# Mutating a nanobody against a helix-turn-helix regulator

The starting design was a 124-residue nanobody (VHH) that sat against its target, a helix-turn-helix transcriptional regulator from Enterobacteriaceae, using all three CDR loops and part of its framework. Every structure and outcome here was computed, and none was measured.

Target sequence: WTANKVARYLYISVSTLPRRLASEGVSFQSILDDVRLNNALSAIQTTVKPISEIARENGYKCPSRFTERFHNRFNITPREIRKASRE

Starting design: QVQLVESGGGLVQAGGSLTLSCVASGRTVRSLDMGWFRQAPGKEREFVAAIFRGTGNTNYADSVKGRFTISRDDAKNTVYLQMNSLKPEETAVYYCAALYLDDNDDDDYEDYYWGQGTQVTVSS

Numbering is sequential along each chain, and residues belong to the binder unless assigned to the target. Phe37, Phe47, Ala50, Phe52, Asn59 and Tyr112 surrounded the target's Thr46–Pro50 stretch, mostly loop. Asp33 and CDR3 met a basic helical face formed by target Arg79, Arg82, Lys83 and Arg86. Each step mutated the parent sequence, meaning the best design so far, and only improvements were carried forward.

## Step 1: p.Phe52Asp/p.Leu101Trp/p.Asp103Leu/p.Tyr112Leu

Phe52 lay against target Thr46, Val48 and Arg86, and Leu101 against target Arg79, Arg82 and Lys83, the last also grazed by Asp103. Tyr112 covered target Val48–Pro50 and hydrogen-bonded to its backbone. This variant, set against the parent sequence, was a far weaker predicted binder. No reliable complex emerged, possibly because two aromatic rings had left the target loop.

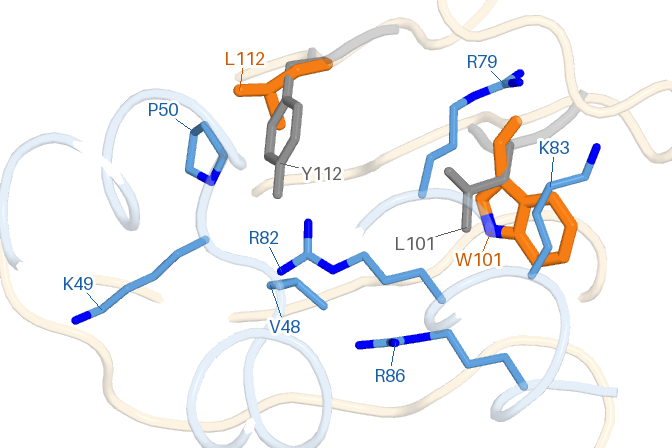
Mutations p.Tyr112Leu/p.Leu101Trp on the parent's pose (old side chains gray, new orange), with target Val48–Pro50, Arg79 and Arg82 in blue. In every panel, a dashed line is a polar contact in that particular model; some don't hold up in repeat predictions, and the text doesn't count them.

## Step 2: p.Thr55Ser/p.Asp102Thr/p.Glu110Gly/p.Tyr112Ala

Thr55 brushed target Glu87, and Asp102's backbone hydrogen-bonded to target Lys83. Glu110 touched target Ile51 and salt-bridged target Arg82, while Tyr112 held the target loop. When these mutations were examined, predicted binding was greatly diminished. The binder could not be placed with confidence, probably because glycine and alanine cannot supply the lost salt bridge and ring.

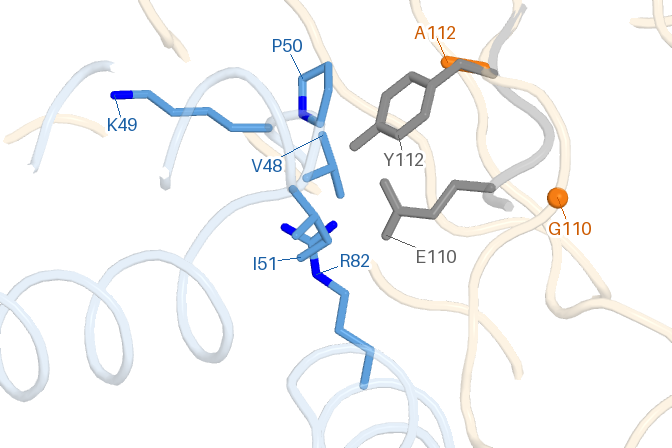
Mutations p.Tyr112Ala/p.Glu110Gly on the parent's pose, beside target Val48–Ile51 and Arg82.

## Step 3: p.Phe52Leu/p.Asp102Ser/p.Asp108Val

Phe52 touched target Thr46, Val48 and Arg86, Asp102's backbone bonded to target Lys83, and Asp108 had no stable partner. Relative to the parent sequence, the mutations made the predicted interaction stronger, and all three were carried forward.

Val108 now rested on target Arg79, Glu80 and Lys83. Leu52 kept only target Arg86, and hydrogen bonds from positions 59, 102, 109 and 110 disappeared. Long charged side chains have nonpolar stems, so valine packing against them may have outweighed those losses, although its contribution was not isolated.

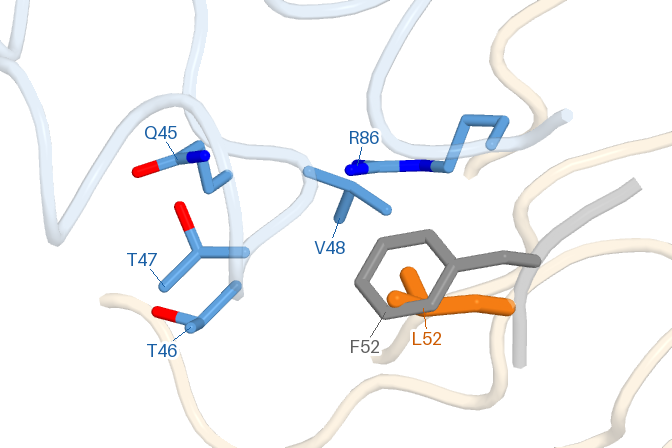
Mutation p.Phe52Leu beside target Thr46, Val48 and Arg86.

## Step 4: p.Leu52Ile/p.Ser102Gly/p.Tyr109Phe

Leu52 leaned on target Arg86, while Ser102 and Tyr109 only skimmed target Lys83 and Arg79, respectively. I'd call this combination a loser for predicted binding. Ile52 and Phe109 preserved the old contacts, and Gly102 gained a backbone hydrogen bond to target Lys83. However, Val108 came away from target Arg79 and Lys83, perhaps because flexible glycine let CDR3 shift.

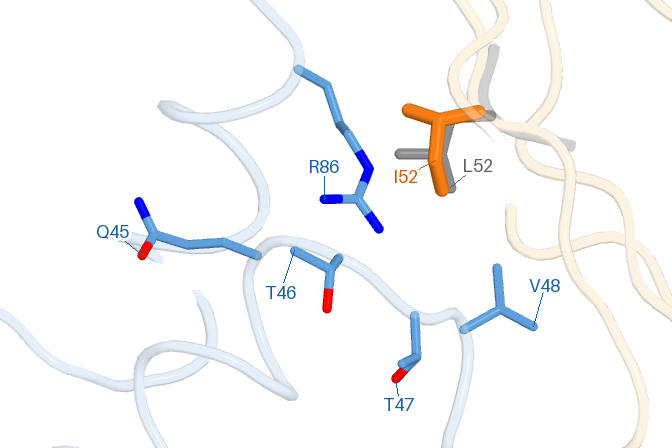
Mutation p.Leu52Ile beside target Thr46, Val48 and Arg86.

## Step 5: p.Ala50Val/p.Leu101Arg/p.Asp103Arg/p.Tyr112Arg

Ala50 touched target Val48, Leu101 met target Arg82 and Arg86, and Asp103 grazed target Lys83. Tyr112 hydrogen-bonded to the target's loop backbone and Arg82. The effect on predicted binding was severely detrimental. No dependable pose remained, and the three added arginines were plausibly repelled by the target's basic helix.

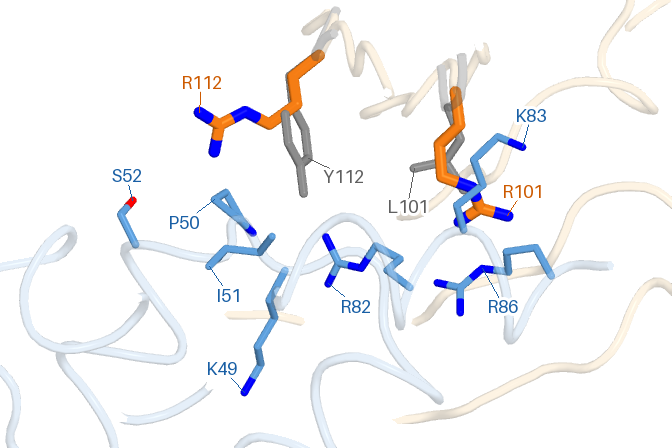
Mutations p.Tyr112Arg/p.Leu101Arg on the parent's pose, near target Lys49, Pro50, Arg82 and Arg86.

## Step 6: p.Asp33Gly/p.Ala50Tyr/p.Val108Ser/p.Glu110Asp

Asp33 and Glu110 salt-bridged target Arg86 and Arg82, respectively, Ala50 touched target Val48, and Val108 lay on the basic helix. With these mutations present, the binder's modelled hold loosened sharply. Its placement became uncertain. One bridging acid had been removed and the other shortened, and tyrosine may have been too bulky for alanine's space.

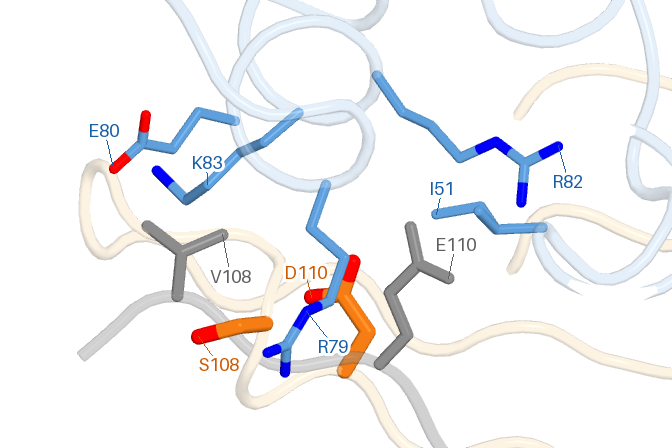
Mutations p.Glu110Asp/p.Val108Ser on the parent's pose, near target Arg79, Glu80, Arg82 and Lys83.

## Step 7: p.Asp33Phe/p.Leu101Ile/p.Asp103Tyr/p.Tyr109Arg

Asp33 paired with target Arg86, and Leu101 rested on target Arg82 and Arg86. Asp103 and Tyr109 made only glancing contacts with the same helix. Set against the parent sequence, this variant was a much weaker binder in the prediction. It found no convincing pose, possibly because losing two acids and adding an arginine suited the positive surface poorly.

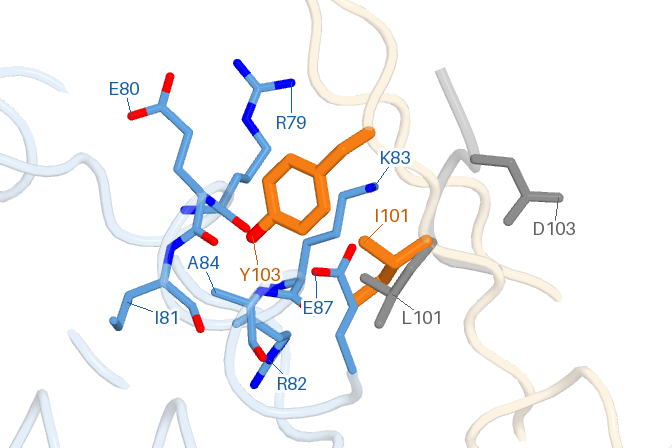
Mutations p.Asp103Tyr/p.Leu101Ile on the parent's pose, along target Arg79–Ala84 and Glu87.

## Step 8: p.Leu32Tyr/p.Thr55Ser/p.Tyr100Glu/p.Asp107Val

None of the four original residues touched the target consistently. Their replacements were examined together, and computed binding was greatly diminished. Val107 reached target Thr67 and Arg79, Ser102 hydrogen-bonded to that arginine, and Asp103 salt-bridged target Lys83, but Val108 lost target Arg79 and Lys83. These contacts did not explain so large a drop, though the mutations at 32 and 100 might have disturbed the binder's own loops.

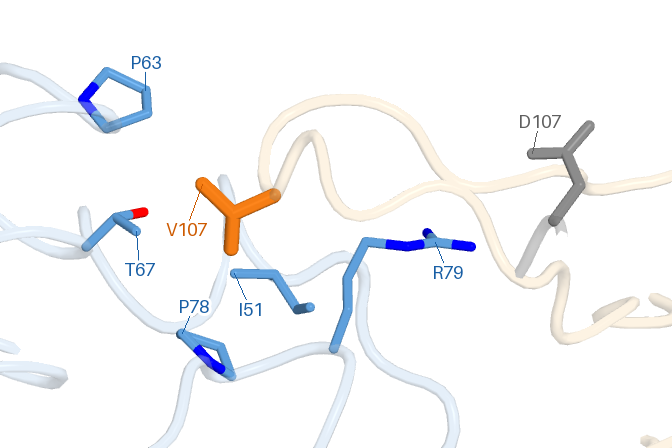
Mutation p.Asp107Val near target Thr67 and Arg79, with the parent laid onto the new pose.

## Step 9: p.Asp33Asn/p.Arg53Asn/p.Asn59Asp/p.Tyr112Trp

Asp33 and Arg53 contacted target Arg86, Asn59 touched target Thr46, and Tyr112 linked the target loop to target Arg82. Relative to the parent sequence, the mutations made the predicted interaction far weaker. No trustworthy complex resulted. Similar side chains were perhaps not similar enough: asparagine lacks aspartate's charge, and tryptophan lacks tyrosine's hydroxyl.

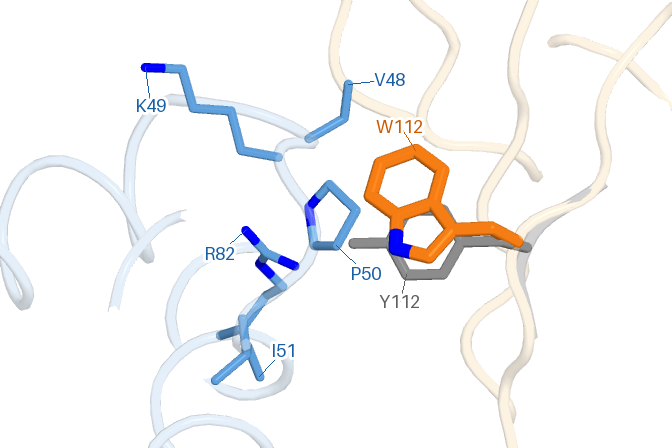
Mutation p.Tyr112Trp on the parent's pose, beside target Val48–Ile51 and Arg82.

## Step 10: p.Leu52Val/p.Arg53Ser/p.Glu110Gly

Leu52 and Arg53 both rested on target Arg86, while Glu110 lay against target Arg79 and paired with target Arg82. I'd call this set a heavy loser for predicted binding. The pose was unresolved. All three side chains had shrunk, which probably cost packing as well as the salt bridge.

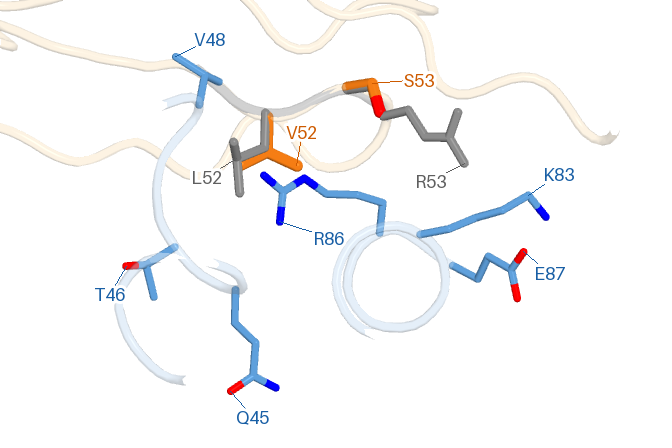
Mutations p.Leu52Val/p.Arg53Ser on the parent's pose, near target Thr46, Lys83 and Arg86.

## Step 11: p.Leu52Val/p.Ser102Asp/p.Tyr112Ala

Leu52 touched target Arg86, and Ser102 brushed target Lys83. Tyr112 sat on target Pro50 and hydrogen-bonded to target Val48, Lys49 and Arg82. The effect on computed binding was strongly detrimental, leaving no reliable pose. Since the starting design had docked with Asp102, the truncations were the likelier causes, especially that of the well-connected tyrosine.

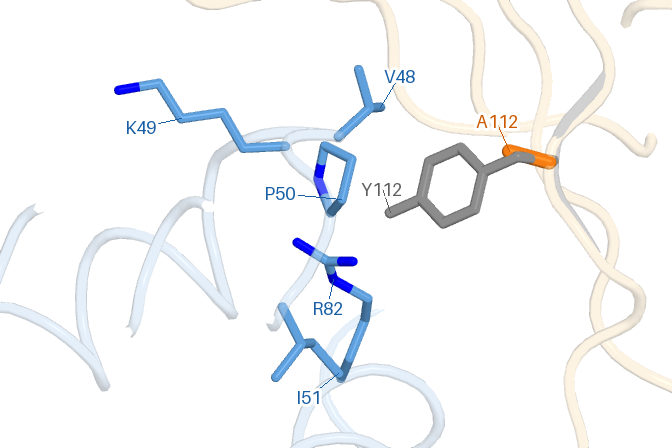
Mutation p.Tyr112Ala on the parent's pose, beside target Val48–Ile51 and Arg82.

## Step 12: p.Leu52Val/p.Arg53Leu/p.Leu99Arg

Leu52 and Arg53 met target Arg86, and Leu99 lay against target Arg82. Once these mutations were present, the binder's predicted grip loosened drastically. New contacts could not be assigned, but Arg99 would plausibly have put a bulky positive group beside the target arginine that Glu110 engaged.

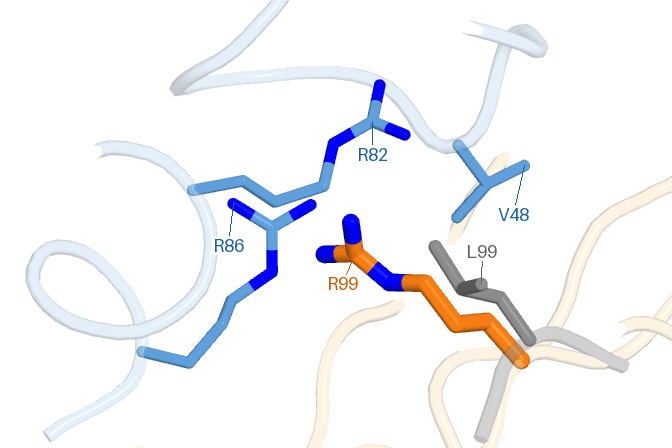
Mutation p.Leu99Arg on the parent's pose, near target Val48, Arg82 and Arg86.

## Step 13: p.Asp33Leu/p.Leu52Ile/p.Ser102Ile/p.Asp105Asn

Asp33 salt-bridged target Arg86, which Leu52 also touched. Asp105, close to target Glu87, salt-bridged target Lys83, which Ser102 grazed. Compared with the parent sequence, the variant was predicted to be a far weaker binder. It lacked a credible pose, perhaps because two charge pairs with the basic helix were removed together.

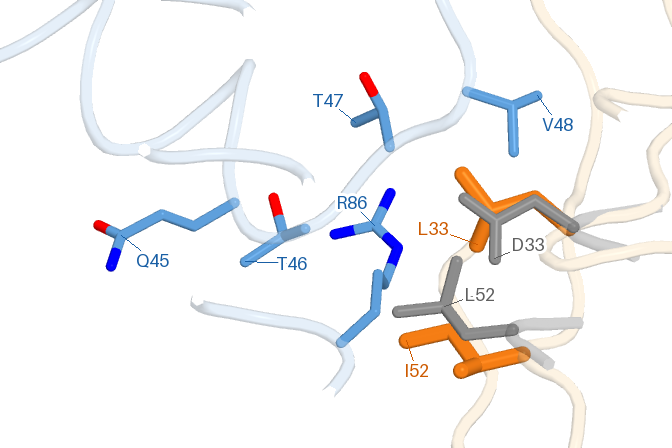
Mutations p.Leu52Ile/p.Asp33Leu on the parent's pose, beside target Thr46, Val48 and Arg86.

## Step 14: p.Leu52Tyr/p.Ser102Arg/p.Val108Ile/p.Glu110Arg

Leu52, Val108 and, marginally, Ser102 touched the basic helix, where Glu110 paired with target Arg82. On examination, modelled binding was severely diminished by this set. The binder had no well-defined placement. Reversing the charge at 110 while adding another arginine probably turned attraction into repulsion.

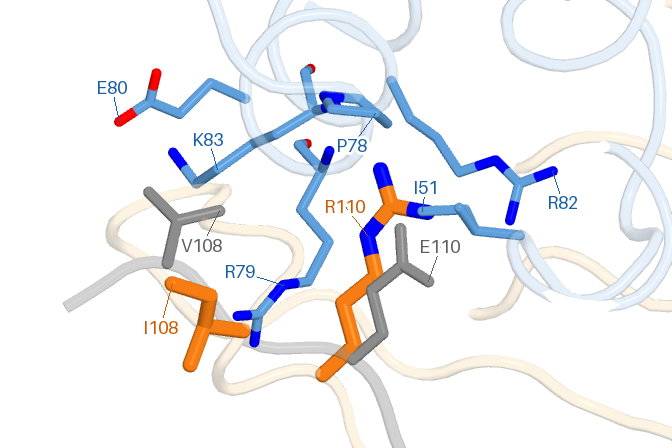
Mutations p.Glu110Arg/p.Val108Ile on the parent's pose, near target Ile51, Arg79, Arg82 and Lys83.

## Step 15: p.Thr28Ser/p.Thr55Ser/p.Asp103Glu/p.Asp107Val

Asp103 only just reached target Lys83, and the other three residues had no lasting target contact. Relative to the parent sequence, the mutations made the predicted interaction far stronger, and this variant became the new parent.

Glu103 lay along target Lys83 and formed a salt bridge with it, despite the nearby negative charge of target Glu87. Glutamate's extra methylene probably supplied the reach. Glu110 also regained target Ile51, while Leu101 lost target Arg86. Ser28, Ser55 and Val107 made no stable contacts but may have helped indirectly. The last two had also appeared in step 8, which pointed to positions 32 and 100 for that loss.

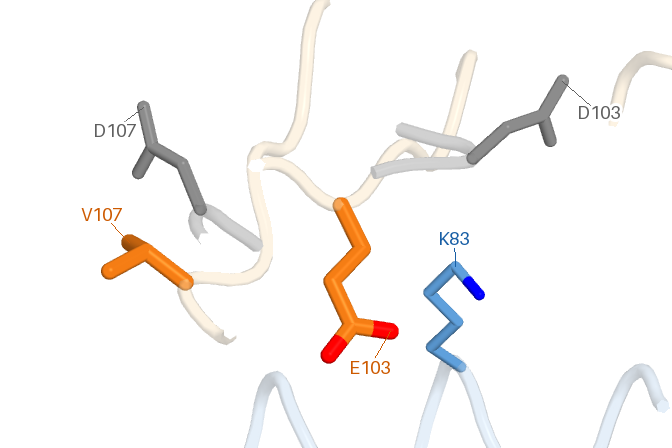
Mutations p.Asp103Glu/p.Asp107Val and target Lys83, with the parent laid onto the new pose.

## Step 16: p.Gly35Asp/p.Val108Glu/p.Glu110Lys

Gly35 skimmed target Val48, and Val108 rested on target Arg79, Glu80 and Lys83. Glu110 touched target Ile51 and Arg79 and bridged to target Arg82. I'd call these mutations losers for predicted binding, collectively and by a wide margin. No firm pose survived. Lys110 probably faced a like charge, and Asp35 may have forced an acid against a nonpolar side chain.

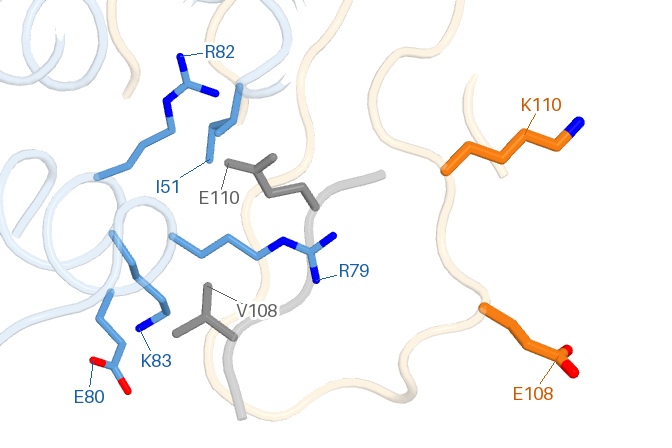
Mutations p.Val108Glu/p.Glu110Lys on the parent's pose, near target Arg79, Glu80, Arg82 and Lys83.

## Step 17: p.Leu52Tyr/p.Asn57Ser/p.Ser102Asp

Leu52 contacted target Thr46 and Arg86, Asn57 had no regular partner, and Ser102 brushed target Lys83. The effect on predicted binding was highly detrimental, and the complex could not be modelled confidently. The contacts offered no clear explanation, since the starting design had accommodated both Asp102 and an aromatic ring at 52.

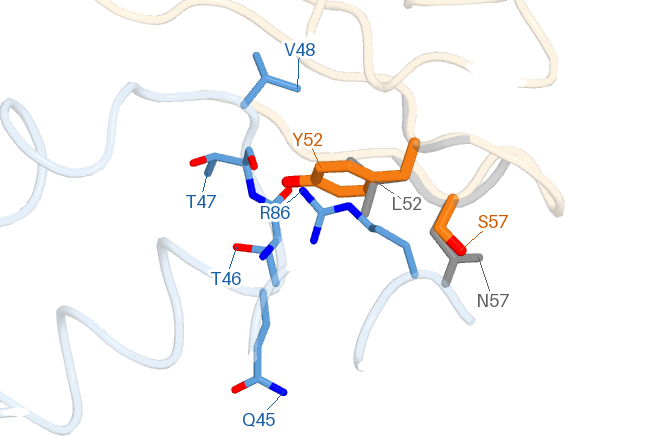
Mutations p.Leu52Tyr/p.Asn57Ser on the parent's pose, with target Gln45–Val48 and Arg86.

## Step 18: p.Ser102Asp/p.Glu103Asp/p.Val107Asp/p.Val108Asp

These mutations restored four starting aspartates. Glu103 had bridged to target Lys83 and Val108 had covered target Arg79, Glu80 and Lys83, whereas Ser102 and Val107 made little or no contact. With the aspartates present, the binder's predicted hold loosened greatly.

Backbone hydrogen bonds formed from Asp102 to target Lys83 and from Asp107 and Tyr109 to target Arg79, but Asp103 and Asp108 scarcely reached the target. Extra negative charge apparently could not replace a well-placed salt bridge and nonpolar packing.

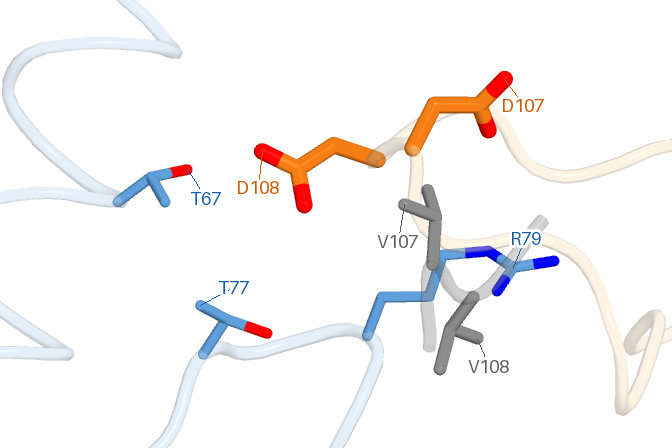
Mutations p.Val108Asp/p.Val107Asp near target Thr67, Thr77 and Arg79, with the parent laid onto the new pose.

## The final design

The best design came from step 15 and was predicted to bind far better than the start. It carried p.Thr28Ser/p.Phe52Leu/p.Thr55Ser/p.Asp102Ser/p.Asp103Glu/p.Asp107Val/p.Asp108Val.

Final sequence: QVQLVESGGGLVQAGGSLTLSCVASGRSVRSLDMGWFRQAPGKEREFVAAILRGSGNTNYADSVKGRFTISRDDAKNTVYLQMNSLKPEETAVYYCAALYLSENDDVVYEDYYWGQGTQVTVSS

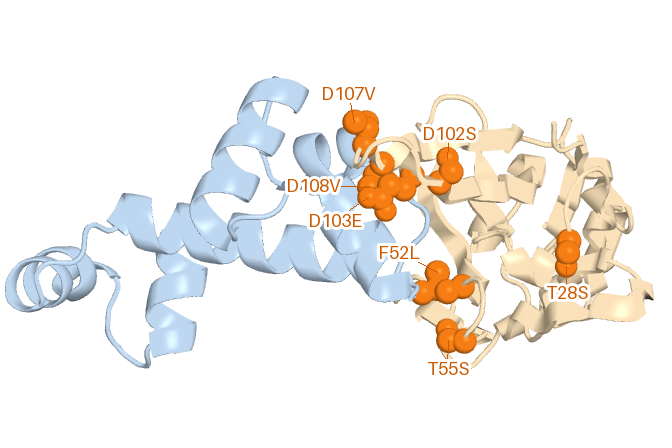
The final complex, with the target pale blue, the binder pale orange and side chains differing from the start as orange spheres.

## What this target wants from a binder

On the basic helix, the predictions favored acids that reached specific partners: Asp33 for target Arg86, Glu110 for target Arg82 and Glu103 for target Lys83. Around these they favored aliphatic packing from Leu52, Leu99, Leu101 and Val108.

On the target loop, they favored Tyr112, which covered target Pro50 while hydrogen-bonding to the loop backbone and target Arg82. Phe37, Phe47 and a small Ala50 completed that surface. Framework Glu44 and Arg45 added salt bridges to target Arg56 and Glu53, respectively.

The predictions disfavored adding positive charge opposite the helix, returning CDR3 to its run of short aspartates, and pulling Val108 off its patch. Every variant that replaced Asp33, Glu110 or Tyr112 lost its reliable pose. Other mutations always came along, so the individual roles remain inferences, but those three are the residues the predictions most favored leaving alone.